# Mutational analysis of a minibinder against an ArpU family regulator

The target was an ArpU family transcriptional regulator from Leuconostoc.

Target sequence: MQIVTYDIDKKEVKHFLQQLPKIAIVAHINLANQQLSSRTLSDMPVNSNNRNTTLDMLDRTMEARNVISRVIEALEHMPHDSYKNIIKLRYLYELSYENIGDQLAISSRHVIRLIQDKALKKFALAYGMFD

Starting binder sequence: SLTEDEQIENFVQEAGKTLKKLIKTSDRAGRARSRVVAQQLAVEYPEYSVAFGYLIDLINKIDAAE

Modelled complex:
């Protein structure tokens, strides 16, 4: 059987990545932390209070932490440093395209092209967005 | 022409999509077969082990709910 190439819905990938700062707030995680790793996230304690509302908030916090942990682990497995770094700079550190370009010594137009043409697909596959 | 990396990416994308569909539409025996395939793919393609691990987690969630 011949494998047919599928286009990943880059709008959905971009939308998901754009939600990461909000998810990180729920998870109580600072995305700008350069020491952030899958090991660091797995060691974070869970604080719980024995109330119904508190249990619901803890459950949402754990879900958010699981999402952030999986994103970080997927980034760690991406094989090309340039694409993982662009995703981190844009969506975890929330830098503008111009500032990313300044850090990478390329134009902001080139940053936009790398994201649209390559980085979003590579992240989606590493993360497991198989839709 | 596609590079070797692009060929692997296309294969992983198609395999992942196919496995996810099978997991969602199969009974427990079908999901057990899909688990074995996902485990083998995670070993063979370690850069995508997180993605195939997601599929294994999905199997675990569905099996637990039945």
């Amino acid at each position: 059987m011949q494998i047919v190439t599928y286009d990943i819905d880059k709008k959905e990938v971009k939308h998901f990545l754009q939600q990461l700062p909000k998810i990180a707030i729920v998870a109580h995680i600072n995305l700008a932390n350069q020491q952030l790793s899958s090991r660091t996230l797995s060691d974070m304690p869970v604080n719980s209070n024995n109330r119904n509302t508190t249990l619901d908030m803890l459950d949402r916090t754990m879900e958010a932490r699981n999402v952030i942990s999986r994103v970080i682990e997927a980034l760690e497995h991406m094989p090309h440093d340039s694409y993982k770094n662009i995703i981190k700079l844009r969506y975890l550190y929330e830098l503008s395209y111009e500032n990313i370009g300044d850090q990478l010594a390329i134009s902001s137009r080139h940053v936009i092209r790398l994201i649209q043409d390559k980085a979003l697909k590579k992240f989606a596959l590493a993360y497991g967005m198989f839709d | 022409s596609l590079t070797e990396d692009e060929q692997i990416e296309n294969f992983v994308q198609e395999a992942g999509k196919t496995l996810k569909k099978l997991i969602k539409t199969s009974d427990r025996a079908g999901r057990a077969r899909s688990r074995v395939v996902a485990q083998q793919l995670a070993v063979e393609y370690p850069e995508y082990s997180v993605a195939f691990g997601y599929l294994i987690d999905l199997i675990n969630k569905i099996d637990a709910a039945e």

All structures and binding effects described here, however plausible, were computed rather than measured.

## 1. E6D

In the starting design, the first baseline, E6 on binder helix 1 formed a salt bridge with target K118. E6D left predicted binding essentially unchanged and was not kept. The shorter aspartate made no steady contact, and binder Q13 lost its packing against target Y6, which suggested that neither interaction contributed much.

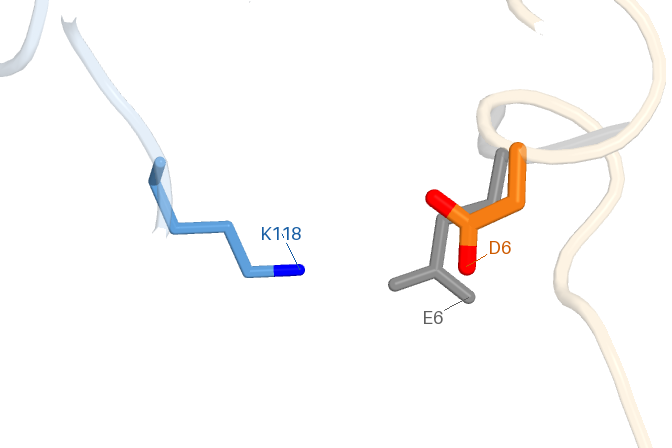
E6D near target K118, with the old side chain in gray, the new one in orange and the target in blue. Here and below, any dashes link polar atoms that lie close in one sampled model; the discussion ignores those that don't recur across predictions.

## 2. E47H

E47H replaced a binder loop residue that only grazed target H77 and P79. The modelled interface improved, and the variant became the baseline. H47 hydrogen-bonded to the backbone of H77 and rested against P79. Binder A51 also gained a backbone-to-backbone hydrogen bond with target A126, while binder K17 lost contact with target Y6. The benefit may have come from the new contacts, or simply from removing a carboxylate that had no partner at the interface.

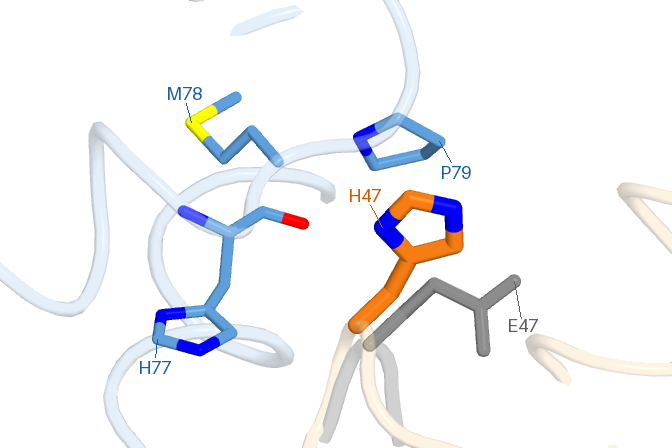
E47H beside target H77, M78 and P79.

## 3. E14Q/Y48Q

E14Q/Y48Q altered E14 on helix 1, which had no steady target contact in the baseline, and the loop residue Y48, which lay against target L125 and A126. Predicted binding was far weaker, and both mutations were dropped. The binder could not be placed reliably, so no new contacts could be assigned. Loss of the aromatic packing seemed the likelier cause, although this step did not separate the two mutations.

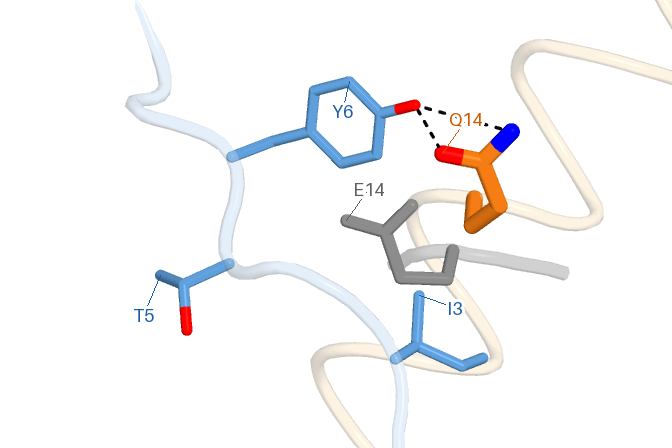
E14Q with target I3, T5 and Y6.

## 4. E9W

On helix 1, E9 formed a salt bridge with target K122 and leaned on target L125. With E9W the modelled interface deteriorated, so glutamate stayed. Tryptophan packed against both residues but could not pair with the lysine's charge. That loss apparently outweighed new packing between binder V12 and L125, and new salt bridges from binder K20 and K24 to target D7.

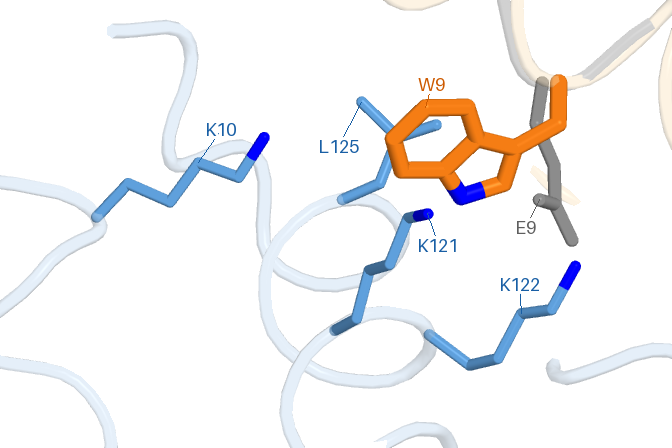
E9W among target K10, K121, K122 and L125.

## 5. Q13Y

Q13Y, one helical turn further along, replaced a glutamine that touched target I8 and L125. Predicted binding was stronger, and the mutation joined E47H in the baseline. Tyrosine contacted target Y6, I8, L125 and F130 and hydrogen-bonded to the backbone of target D7. Binder V12 and K20 also gained contacts with L125 and F130, respectively. The ring probably filled this hydrophobic patch better than glutamine had, while still offering a polar tip.

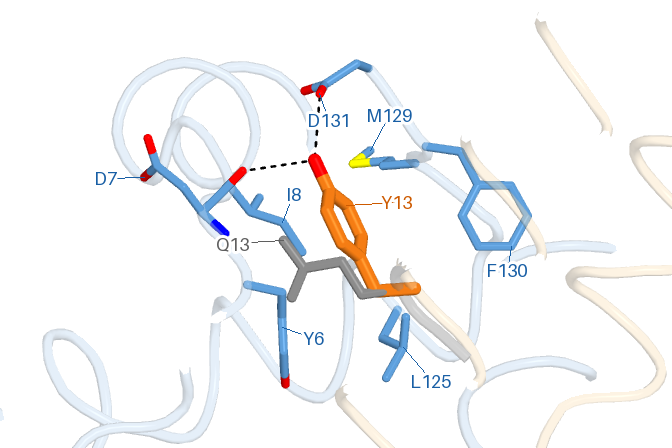
Q13Y with target Y6, D7, I8, L125 and F130.

## 6. Y48S

Y48S removed the loop's aromatic ring from its place against target L125 and A126. The modelled interface deteriorated sharply, and the baseline stood. Serine hydrogen-bonded to the L125 backbone, but the contacts of helix 1 shifted: E9 parted from target Y6 and V12 from L125, while E6 and N10 picked up target K118 and Y6. A small polar group seemed a poor substitute for the ring, which may also have helped seat helix 1.

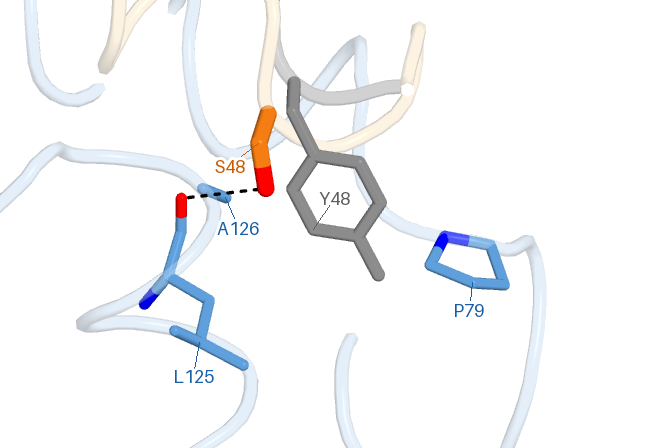
Y48S next to target P79, L125 and A126.

## 7. D5E

D5, early in helix 1, hydrogen-bonded to target H80. Lengthening it through D5E made no appreciable difference to predicted binding, and aspartate was retained. Glutamate kept the hydrogen bond, packed against H80 and added a salt bridge with target K122. The contacts did not explain why these additions brought no gain.

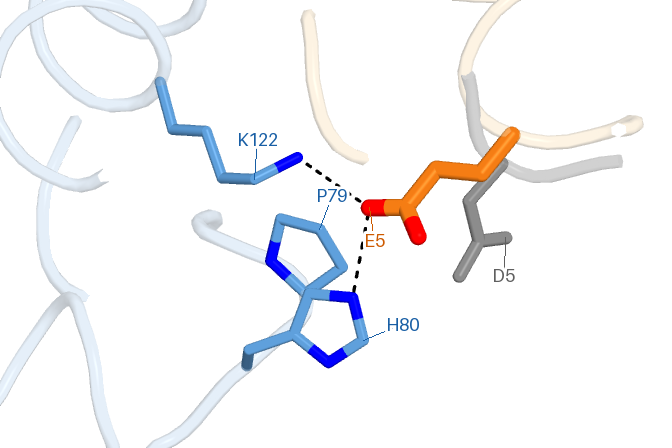
D5E near target P79, H80 and K122.

## 8. A51V

A51V enlarged a helix 3 residue that touched target F130 and shared a backbone hydrogen bond with target A126. Predicted binding was much weaker, and the mutation was discarded. Valine contacted target A126, G128 and F130, but the hydrogen bond disappeared, and binder K20 and L55 both lost F130. The branched side chain probably held the two backbones too far apart.

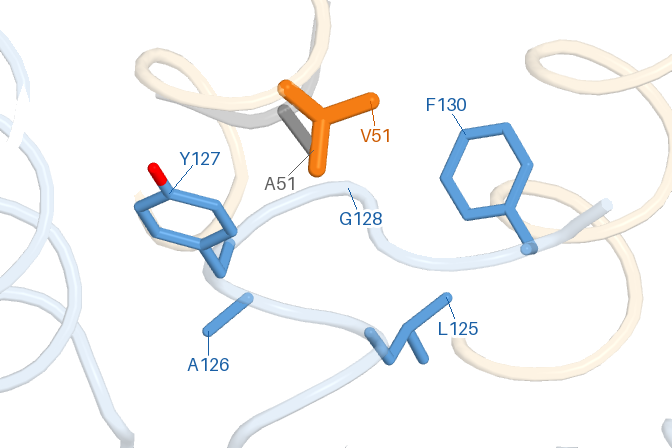
A51V facing target L125, A126, Y127, G128 and F130.

## 9. Y13L/Y54L

Y13L/Y54L exchanged two tyrosines. Y13 sat among target Y6, I8, L125 and F130 and bonded to the D7 backbone, whereas Y54 on helix 3 only brushed target R70, Y127 and G128. The modelled interface deteriorated, and neither mutation was kept. L54 packed against R70 and G128, but L13 lost I8 and the D7 bond. Binder E9 and V12 also lost target Y6 and L125, respectively. The losses along helix 1 plausibly outweighed gains elsewhere, though neither leucine was tested alone.

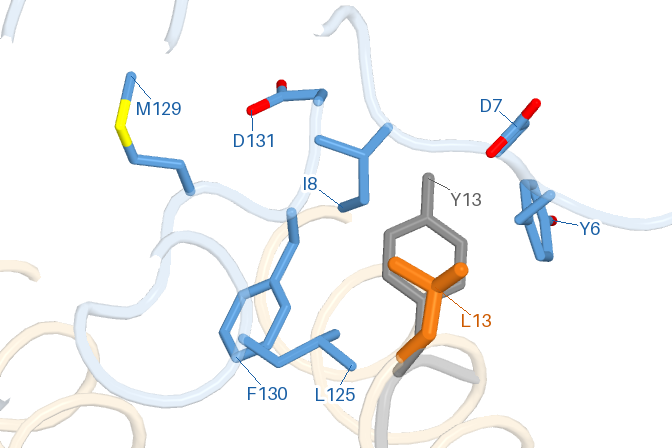
Y13L with target Y6, D7, I8, L125 and F130.

## 10. P46Q

P46, in the binder loop before helix 3, made only glancing contact with target H77. P46Q gave far weaker predicted binding and was rejected. No dependable binding arrangement emerged, so contacts could not account for the result. Because proline restricts the backbone, it may have held the loop in a shape that presented H47 and Y48 to the target.

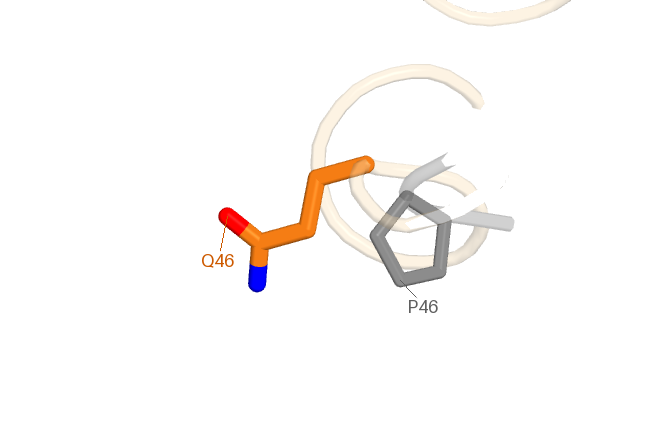
P46Q superimposed on the baseline's pose, with no target residue near enough to be drawn.

## 11. E9I

By this step, binder E9 hydrogen-bonded to target Y6 and packed against Y6 and L125, besides pairing with target K122. E9I caused a large deterioration of the modelled interface and was not adopted. Isoleucine preserved the packing but lost both polar interactions, and new contacts from binder K17 and K20 to target F130 and D131 did not compensate. As with tryptophan, the missing negative charge was a likely cause.

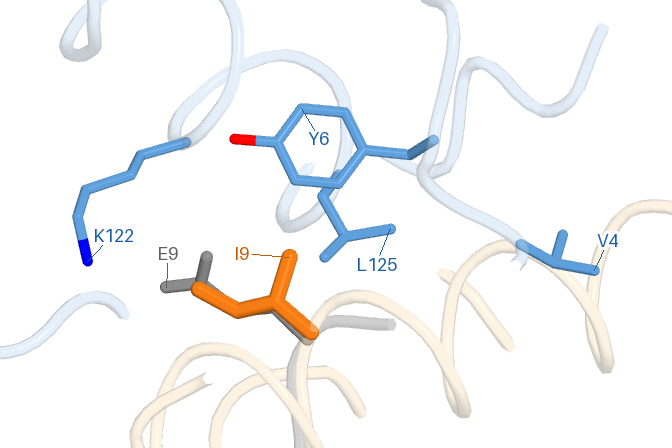
E9I among target V4, Y6, K122 and L125.

## 12. Y13L/A51G

Y13L/A51G changed the tyrosine that spanned the target's hydrophobic patch and bonded to D7, together with the alanine that met target A126 and F130. Predicted binding was weaker, leaving the baseline in place. L13 kept all four packing partners but lacked the D7 bond, and binder E9 and V12 again lost Y6 and L125. G51 retained its bond to A126 but gave up F130, which binder K17 and F52 now touched. The pattern shared with step 9 pointed toward Y13L, although glycine might also have destabilized helix 3.

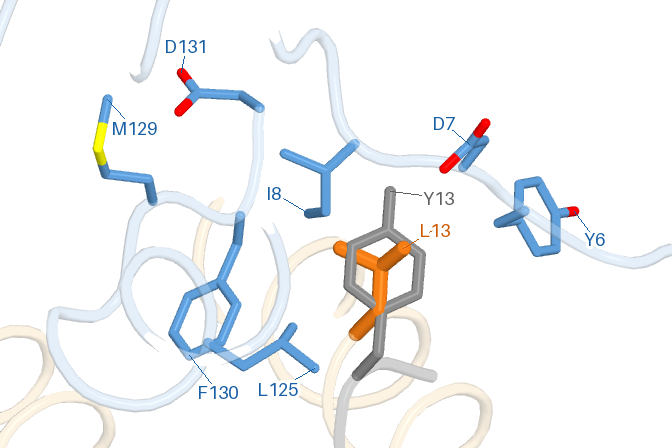
Y13L shown against target Y6, D7, I8, L125 and F130.

## 13. S49V/Y54Q

S49V/Y54Q altered helix 3, where S49 hydrogen-bonded to target H77 and Y54 skimmed target R70, Y127 and G128. The modelled interface improved, and both mutations entered the baseline. V49 traded the hydrogen bond for packing against H77. Q54 lay against R70 and Y127, hydrogen-bonding to R70 and to the Y127 backbone. A flexible amide may have suited these polar partners better than a rigid ring, but the gain could not be assigned to either mutation alone.

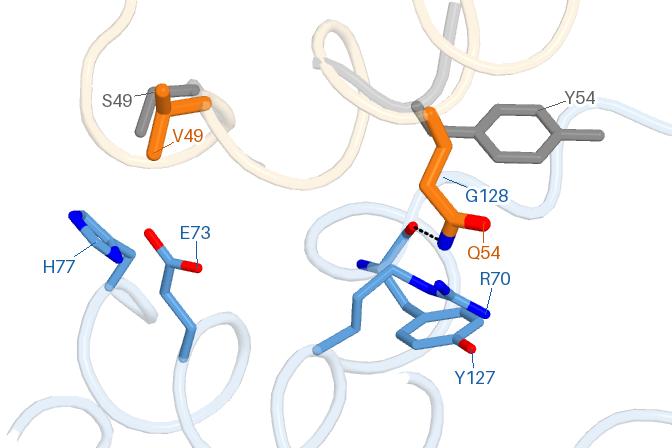
S49V/Y54Q with target R70, E73, H77, Y127 and G128.

## 14. E9D/V12L

E9D/V12L shortened the glutamate that engaged target Y6, K122 and L125 and enlarged the nearby valine that rested on L125. The pair weakened predicted binding and was set aside. D9 kept the salt bridge and packing but lost the hydrogen bond to Y6, while L12 made only marginal contact with L125 and target F130. Either the shorter reach of aspartate or a poorer fit of leucine could have been responsible.

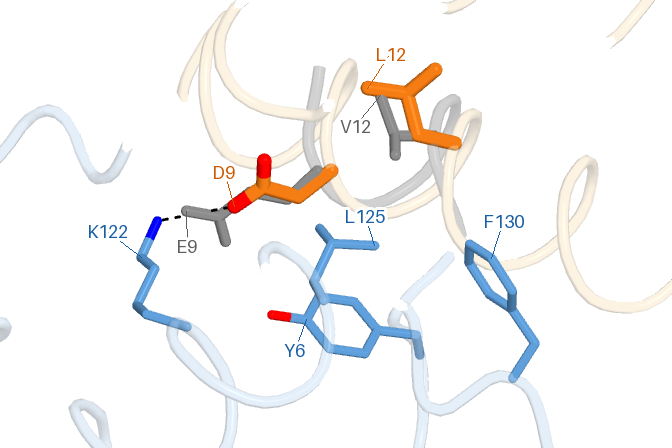
E9D/V12L beside target Y6, K122, L125 and F130.

## 15. H47V

H47V replaced the loop histidine that bonded to the backbone of target H77 and touched target P79. The modelled interface held about level, and histidine remained. Valine only grazed target H77, M78, P79 and A126. Since the histidine's contacts appeared dispensable, the gain in step 2 probably owed more to the removal of glutamate.

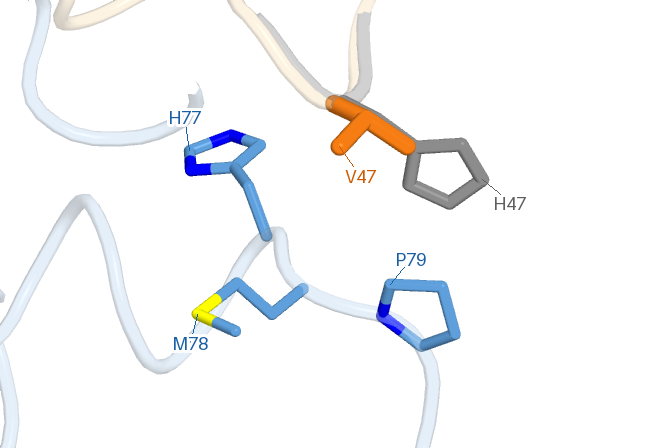
H47V near target H77, M78 and P79.

## 16. V50F

V50 on helix 3 nestled against target E73 and A74. Predicted binding was weaker with V50F, which was not retained. Phenylalanine additionally reached target R70 and Y127, but binder Q54 stopped packing against them, and binder A51 lost its backbone bond to target A126. The larger ring seemed to have gained its contacts by crowding out those of its neighbours.

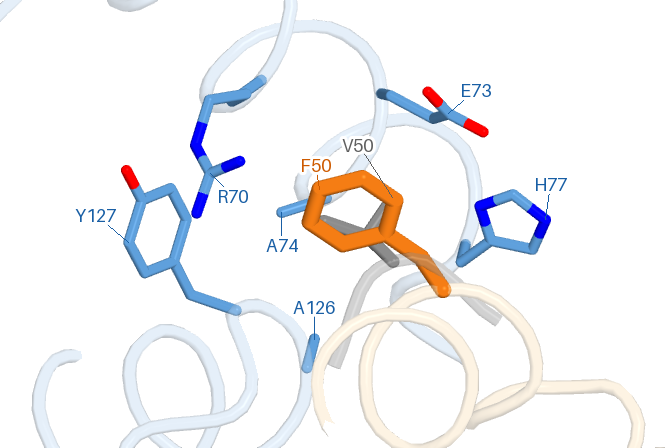
V50F among target R70, E73, A74, H77, A126 and Y127.

## The final design and the target's preferences

The best design was the baseline established in step 13, carrying Q13Y/E47H/S49V/Y54Q. Its predicted binding was far stronger than that of the starting design, and its interface was modelled with confidence.

Final binder sequence: SLTEDEQIENFVYEAGKTLKKLIKTSDRAGRARSRVVAQQLAVEYPHYVVAFGQLIDLINKIDAAE

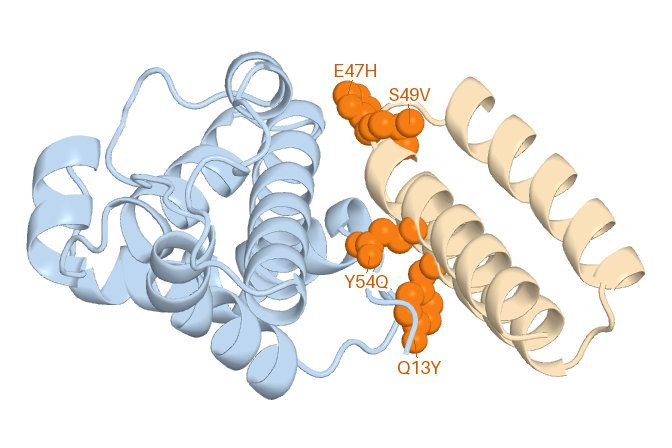
The final complex, with the target in pale blue, the binder in pale orange and the side chains that differ from the start as orange spheres.

The predictions favored a binder that covered the target's hydrophobic surface around I8, L125, A126 and F130 with tyrosines at positions 13 and 48, accompanied by V12 and L55. At binder position 9 they favored glutamate, which could reach both target K122 and Y6. Along helix 3, the compact V50 and A51 appeared to allow a close backbone approach to target A126, and V49 and Q54 were favored as a pair, facing target H77, R70 and Y127. In the binder loop, proline was preferred at position 46, and either histidine or valine served at 47 in place of glutamate.

The predictions disfavored hydrophobic replacements for binder E9, added bulk at positions 50 and 51, and loss of P46 or the Y48 ring. Both variants with leucine at position 13 also fell short, whereas exchanging one acid for the other at positions 5 and 6 mattered little. Additional contacts did not strengthen predicted binding when they came at the cost of the salt bridge to target K122 or the backbone bond to target A126.